The target was a restriction endonuclease from an unclassified Fibrobacter.

Target sequence: MTSKWMTENEKTALKASMDKLAGLRALKNTENVYDAFDAYKNFKDAIGNYNSDMAYISCLMAKKWLIKRFGNHVSDSLDVSQKSQSAKGFDIELRECDIVGEIKNTVPCKKKDDGFGAQQIASIDSDLQKLRNSGVKNKFFFVTDKKCFDNLKDEKFKQKLKGIELVPLFNEKEA

Starting minibinder sequence: MSFNELFDRFLDIAESGDFTAEELDSLADDMEEYIRKNRDDDSPEVSFIVGARVFLKYLRRVLFE

Predicted structure:
């Protein structure tokens, strides 16, 4: 039995996520694969599905942070397993407590300076604009990568982050 | 430790649902060592272990912290 701060739906969704990952064992049973290409393709597809599991557990990490910030009533009020399918929805949405948040898993792609590429900046700008336009008092931008966090502290993002709290989901001691 | 051994241990964790924080930490540490030894390898195997290690770190914090 798991953490008391999670809803039953969130526990069920985490279990389902882990069961999906356990299903990757089927890739080992393709030893008689007619060619290595199909095994490789299935593995690459499985990695793509794995990214959605990373997104979900990142939402659980964000909820845990919000409980610490706003108190235990968040644990009962927020359920991150039931996300909106709308492009206009937020990763974290608890409007009765005036809370919205977006979670960004971006790892800066420029090798020379660990900076953002143009497409990464556009995606970040879109998320920040959505947060600014929400009309919600407490706006959070959660990031999972230290280099991303460090880049967002650059002066060029100061105005874009006005009214938005930048939150690291990584352990700063581990970074 | 080999990819297949790390992969098996990860799948056992995912299937079991009955593990300790120490088991998660031990596997993540072994994955970190594998990543270190294969840092210039672009293979799907290394890519998986990179992600799996992070997943285990988050799982550890979600369930035990």
């Amino acid at each position: 039995m798991t953490s008391k701060w999670m809803t039953e739906n969130e526990k069920t969704a985490l279990k389902a996520s882990m069961d999906k990952l356990a299903g990757l064992r089927a890739l080992k049973n393709t030893e008689n694969v007619y060619d290595a290409f199909d095994a490789y393709k299935n593995f690459k597809d499985a990695i793509g599905n794995y990214n959605s599991d990373m997104a979900y557990i990142s939402c659980l990490m964000a909820k845990k942070w919000l409980i610490k910030r706003f108190g235990n009533h968040v644990s009962d009020s927020l359920d991150v397993s039931q996300k909106s399918q709308s492009a206009k929805g937020f990763d974290i949405e608890l409007r009765e407590c005036d809370i919205v948040g977006e979670i960004k898993n971006t790892v800066p792609c420029k090798k020379k300076d660990d900076g953002f590429g143009a497409q990464q900046i556009a995606s970040i700008d879109s998320d920040l604009q959505k947060l600014r336009n929400s009309g919600v008092k407490n706006k959070f931008f959660f990031v999972t990568d230290k280099k991303c966090f460090d880049n967002l502290k650059d002066e060029k993002f100061k105005q874009k982050l006005k009214g938005i709290e930048l939150v690291p989901l990584f352990n700063e001691k581990e970074a | 430790m080999s990819f297949n051994e790390l992969f098996d241990r990860f799948l056992d964790i995912a299937e079991s649902g009955d593990f300790t924080a120490e088991e998660l930490d031990s596997l993540a540490d072994d994955m970190e060592e594998y990543i270190r030894k294969n840092r210039d390898d672009d293979s799907p195997e290394v890519s998986f272990i990179v992600g799996a290690r992070v997943f285990l770190k988050y799982l550890r914090r979600v369930l035990f912290e």

All structures and outcomes described here were computed, and none was measured in the laboratory.

The first mutant swapped the binder's Gly17 to Gln, in a loop, and Phe55 to Tyr, on helix 3. With both in place, predicted binding rose. Where glycine had made no lasting contact, Gln17 lay against the target's Lys15 and Met18 and hydrogen-bonded to Asp19 and the Lys15 backbone. Tyr55 preserved the ring's packing against target Leu21, Asp53, Met54 and Ile57 and added a hydrogen bond to Ser17. Either swap could have supplied the gain, and both entered the running best.

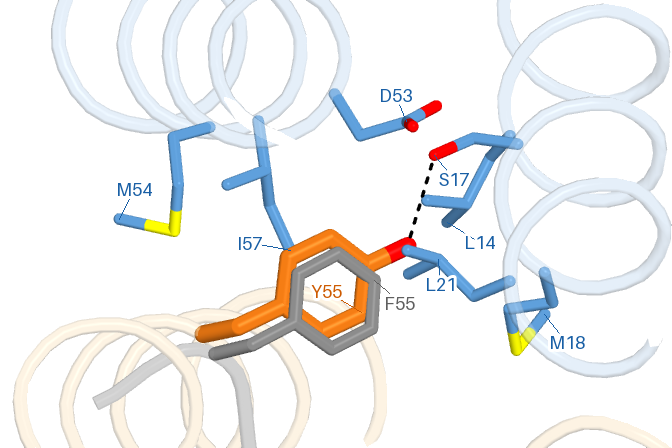
Phe55 to Tyr beside target Ser17, Leu21 and Ile57, with the old side chain gray, the new one orange and target residues blue. Dashes in these pictures mark polar contacts in a single prediction; a bond that most other predictions lack is treated as absent in the text.

Leu11 to Met, on helix 1, with Lys57 to Arg, on helix 3, yielded a binder predicted to grip the target more firmly than the running best. Leucine had touched target Leu24 and Arg25, and the flexible methionine reached Leu21 and Ala22 as well. Arg57 only grazed target Glu174, with which lysine had formed a salt bridge. Broader nonpolar packing was a plausible cause, although neither swap was tested alone. Both were carried forward.

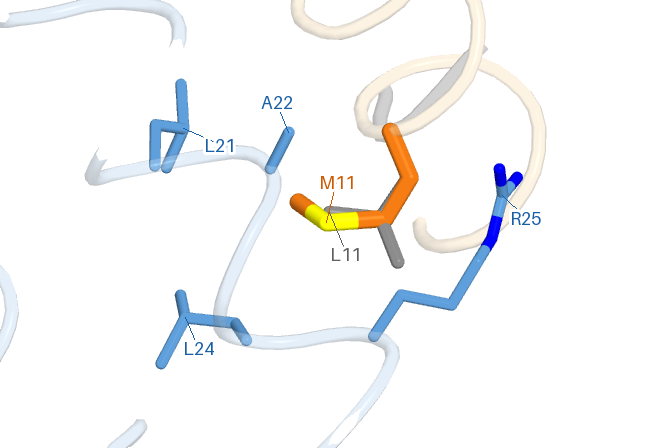
Leu11 to Met among target Leu21, Ala22, Leu24 and Arg25.

Ala14 to Tyr, on helix 1, combined with Gln17 to Lys, was modelled as a strongly affinity-reducing change. Tyr14 added target Leu21 to alanine's partners, Met18 and Ala22, but Lys17 gave up the glutamine's hydrogen bonds and packing. The loop's release, crowding by the large ring, or both may have been responsible, and the mutant was discarded.

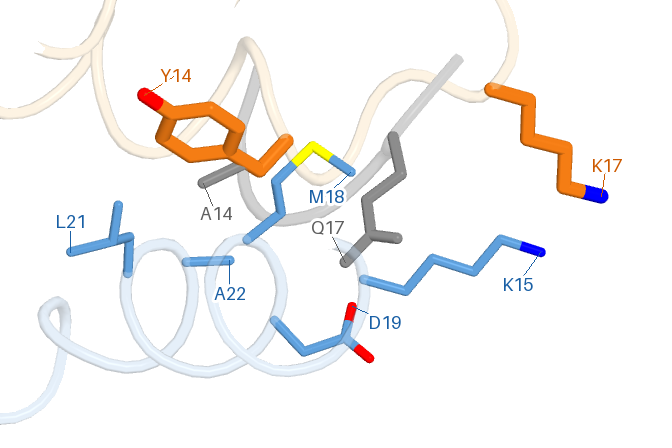
Ala14 to Tyr and Gln17 to Lys near target Lys15, Met18, Asp19 and Ala22.

With Ser2 to Thr near the binder's amino terminus and Arg61 to Val on helix 3, computed binding fell. Position 2 had no stable partner in either form. Val61 still touched target Met61 and reached Lys64, but could not replace arginine's hydrogen bond to the Leu169 backbone, which may have contributed to the decline. Neither swap was kept.

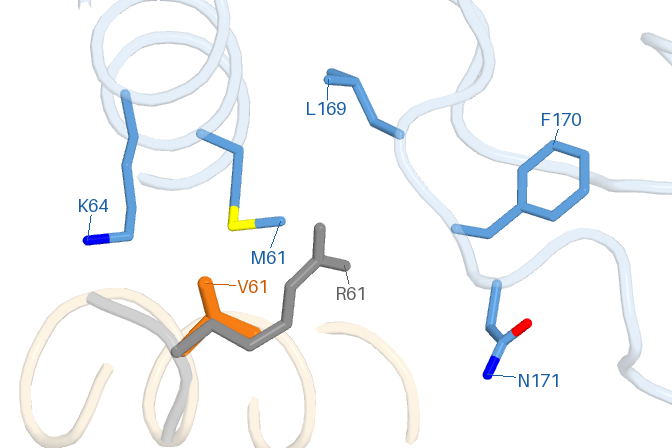
Arg61 to Val beside target Met61, Lys64 and Leu169.

Leu63 to Phe, late in helix 3, gave a binder expected to hold the target less firmly than the running best. Both side chains rested on target Met1 and Leu14, so the local contacts did not explain the loss. The rigid ring perhaps fitted less comfortably, and leucine stayed.

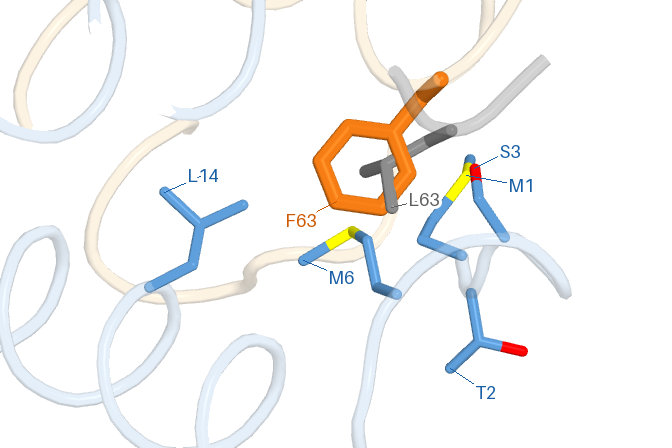
Leu63 to Phe near target Met1, Met6 and Leu14.

Tyr55 to Glu was a sharply affinity-reducing swap in the prediction. Glutamate retained contact with target Leu21 but lost the hydrogen bond to Ser17 and the packing against Met18, Met54 and Ile57. This largely hydrophobic patch probably suited an aromatic ring far better than a carboxylate, which is costly to strip of water. Tyrosine was retained.

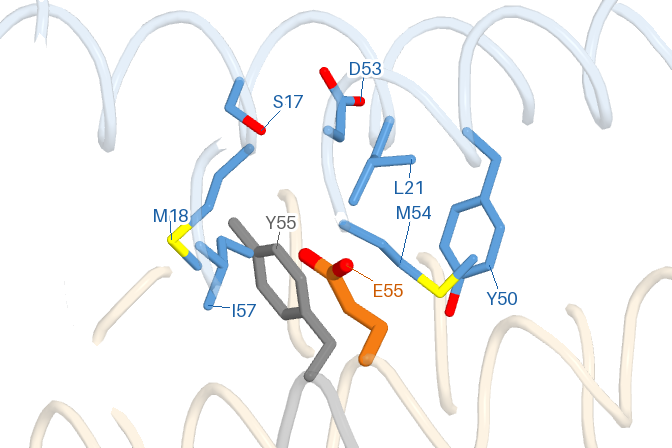
Tyr55 to Glu among target Ser17, Met18, Leu21, Met54 and Ile57.

With Phe3 to Leu on helix 1 and Gly51 to Asp on helix 3, modelled binding weakened. Leu3 no longer reached the ring of target Phe43. Asp51 settled against target Tyr50 and made a backbone hydrogen bond to it, where glycine had only skimmed the surface. The lost aromatic contact or the new charge could have outweighed that gain, and the pair was dropped.

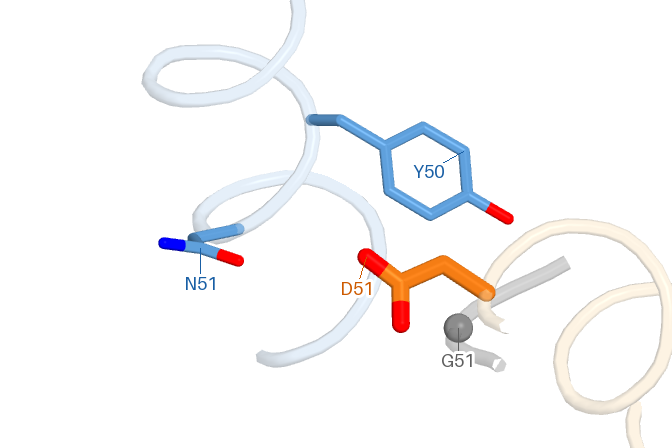
Gly51 to Asp beside target Tyr50 and Asn51.

Phe64 to Val, at the end of helix 3, produced a binder with a far looser predicted grip than the running best. Phenylalanine had leaned on target Met1, whereas valine made only a backbone hydrogen bond to target Lys64. Lost packing and valine's lower preference for helices were both possible reasons. Phe64 remained.

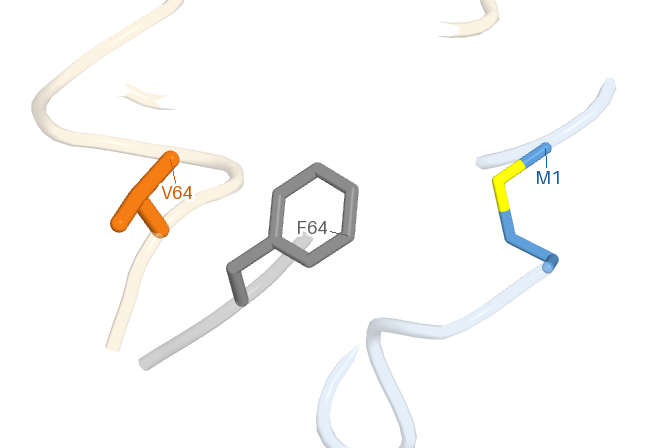
Phe64 to Val next to target Met1.

Glu45 to His with Leu63 to Glu, at opposite ends of helix 3, reduced computed affinity greatly. Glu45 had formed a salt bridge with target Lys44, and Leu63 had covered target Met1 and Leu14. The mutant could not be placed reliably on the target, so its contacts were unknown. Removing a charge pair and putting a charge on a nonpolar patch could each have hurt, and both swaps were rejected.

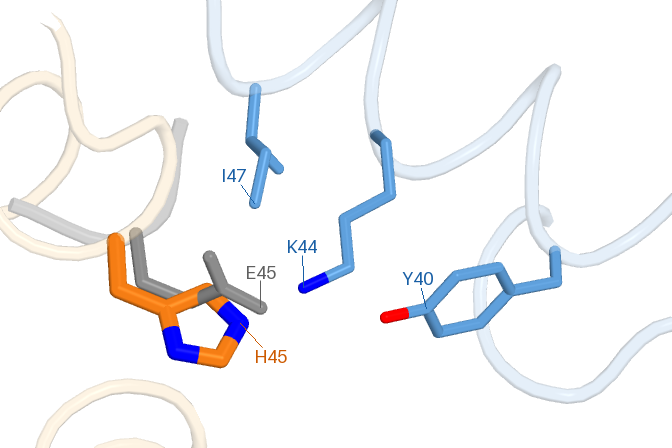
Glu45 to His near target Tyr40, Lys44 and Ile47, with the mutant superimposed on the earlier design's pose.

With Leu63 to Gln alone, predicted binding fell steeply. Again no trustworthy arrangement of the complex emerged. Because glutamine is uncharged, the result suggested that polarity itself was poorly tolerated beside target Met1 and Leu14. Leucine was kept, having also outperformed the bulkier phenylalanine.

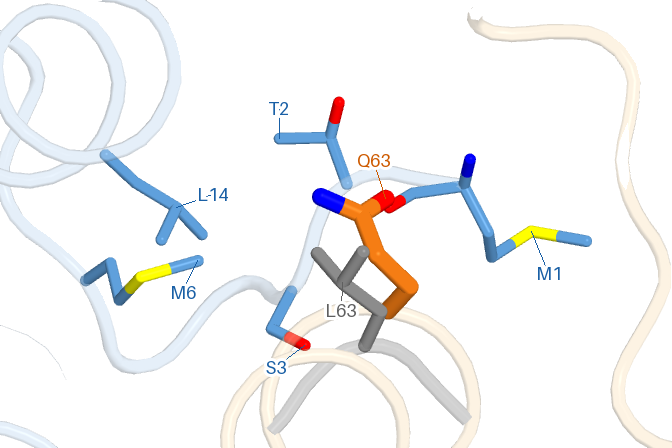
Leu63 to Gln near target Met1 and Leu14, with the mutant overlaid on the earlier design's pose.

Gly51 to Phe yielded a binder modelled to grip more firmly than the running best. Glycine, lacking a side chain, had scarcely met the target, but the ring packed against target Leu21, Tyr50, Asp53 and Met54. Nearby, the binder's Ser47 gained a hydrogen bond to Tyr50, while its Tyr55 traded Met54 for Asp53. Phenylalanine apparently filled vacant space with a largely nonpolar lining, and this single swap joined the running best.

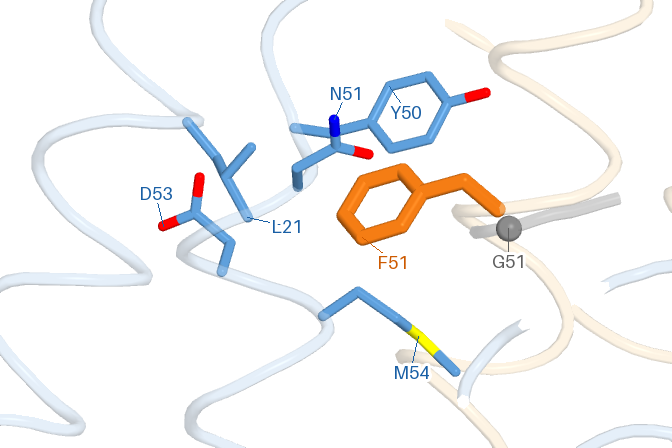
Gly51 to Phe among target Leu21, Tyr50, Asp53 and Met54.

Ala14 to Gly, with Glu65 to Asp at the binder's carboxyl terminus, was predicted to be strongly affinity-reducing. Without its methyl group, position 14 merely brushed target Met18 and Ala22, and Asp65 lacked the earlier backbone hydrogen bond to target Lys64. Glycine may also have loosened helix 1. The effects could not be separated, and neither swap was adopted.

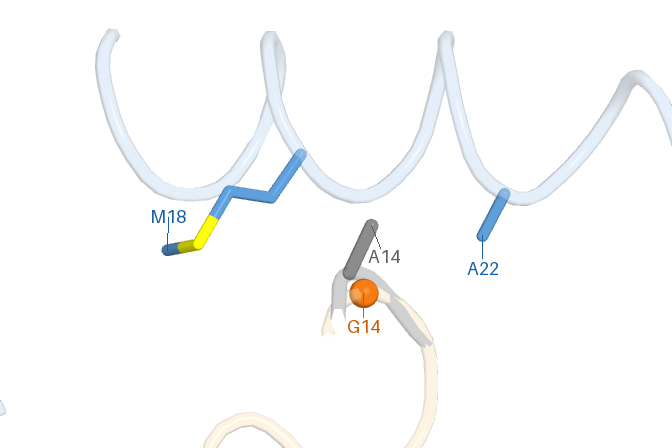
Ala14 to Gly opposite target Met18 and Ala22.

When Ala14 to Gly came instead with Glu32 to Arg, on helix 2, computed binding again dropped sharply. Position 32 went from no persistent contact to a glancing one with target Ala175, while Gly14 once more lost close packing against target Met18 and Ala22. The repetition cast suspicion on glycine without isolating it. The running best was unchanged.

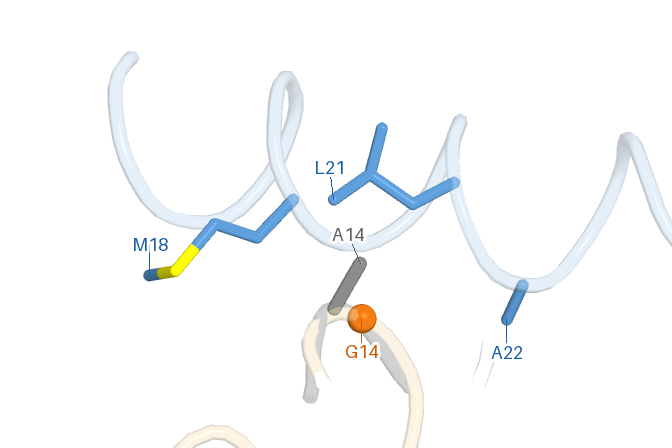
Ala14 to Gly near target Met18, Leu21 and Ala22.

Tyr58 to Met and Arg61 to Ile, both on helix 3, gave a binder expected to grip about as firmly as the running best. Met58 kept target Met54, Ile57, Met61 and Thr144 but let go of Ser58 and Leu169. Ile61 lay against target Met61 and Lys64, without arginine's hydrogen bond to Leu169 or salt bridge with Glu174. The binder's Arg57 now paired with Glu174, which may have compensated. The mutant was not taken forward.

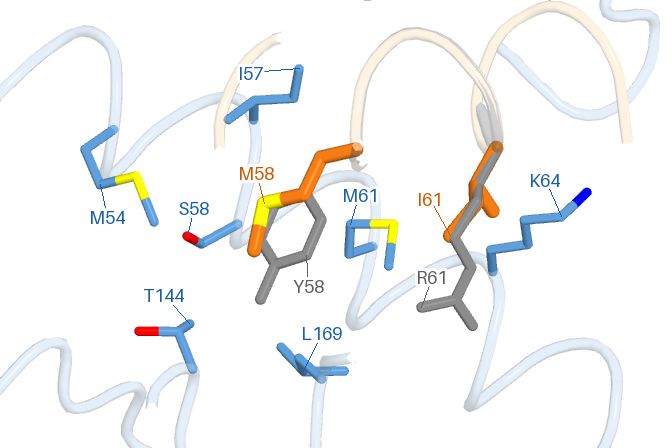
Tyr58 to Met and Arg61 to Ile beside target Met54, Met61, Lys64 and Leu169.

Ala14 to Leu with Glu32 to Asp lowered modelled affinity by a wide margin. Neither acid at position 32 engaged the target steadily. Leu14 touched target Met18 and Leu21 but left Ala22, and the binder's Phe10 lost Leu21. Together with the tyrosine and glycine mutants, this suggested a site sized for alanine, although each had carried a second swap. Both original residues stayed.

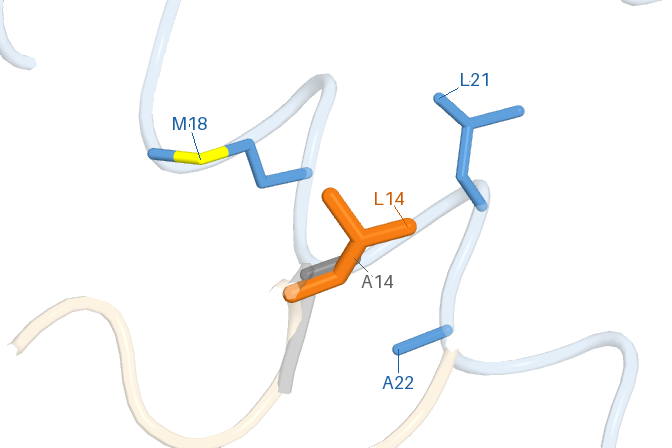
Ala14 to Leu facing target Met18, Leu21 and Ala22.

With Pro44 to Ile, at the start of helix 3, and Arg61 to Val in place, predicted binding declined. Isoleucine touched target Lys44 and Ile47 as proline had, whereas Val61 met only target Lys64, losing Met61, Leu169 and Glu174. The whole binder also shifted, and its Met11 and Ala14 lost some packing. Either swap could have caused the movement, and both were set aside.

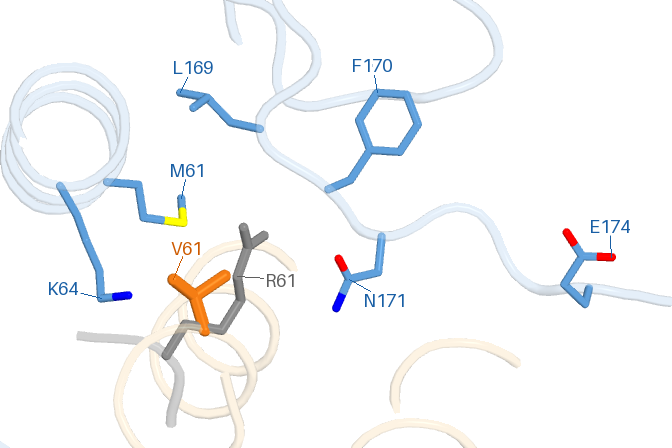
Arg61 to Val near target Met61, Lys64, Leu169 and Glu174.

Gln17 to Gly with Phe51 to Lys yielded a binder computed to grip far less firmly than the running best. Gly17 abandoned target Lys15, Met18 and Asp19. Lys51 stayed against target Tyr50 and hydrogen-bonded to Asn51, but lost Leu21, Asp53 and Met54. The new polar contact probably could not repay losses at both sites, and the mutant was discarded.

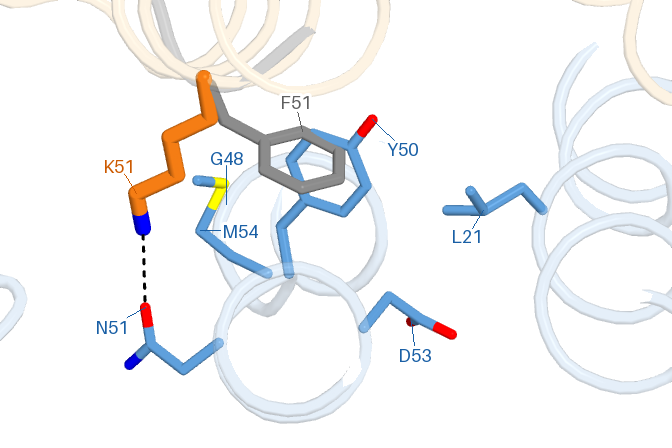
Phe51 to Lys among target Leu21, Tyr50, Asn51 and Met54.

The best design overall combined Leu11 to Met, Gly17 to Gln, Gly51 to Phe, Phe55 to Tyr and Lys57 to Arg. It was predicted to bind far better than the starting design, with a confidently modelled interface.

Final sequence: MSFNELFDRFMDIAESQDFTAEELDSLADDMEEYIRKNRDDDSPEVSFIVFARVYLRYLRRVLFE

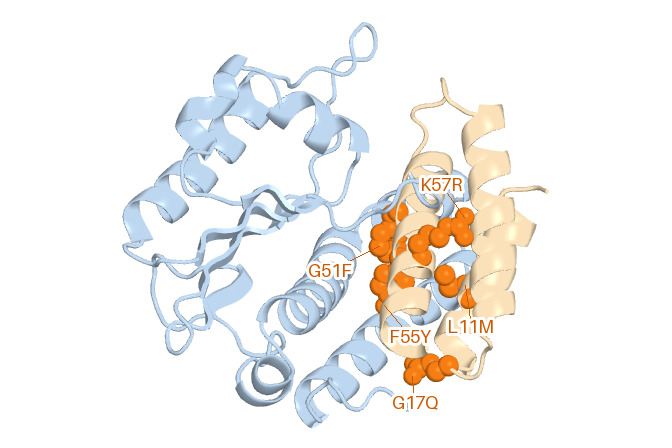
The whole final complex, with the target pale blue, the binder pale orange and side chains that differ from the start as orange spheres.

The predictions favored a binder whose helices 1 and 3 covered the target's hydrophobic surface around Met18, Leu21, Met54 and Ile57. The clearest preferences, from single swaps, were for aromatic rings at binder positions 51, 55 and 64 and for leucine at 63. Paired swaps pointed less certainly to flexible methionine at 11, small alanine at 14 and hydrogen-bonding glutamine at 17. Positions 58 and 61 accepted tyrosine with arginine or methionine with isoleucine, whereas both mutants with Val61 fared worse. The predictions argued against charge at 51 or 55, polar or bulkier residues at 63, valine at 64, and either enlarging or removing the side chain at 14.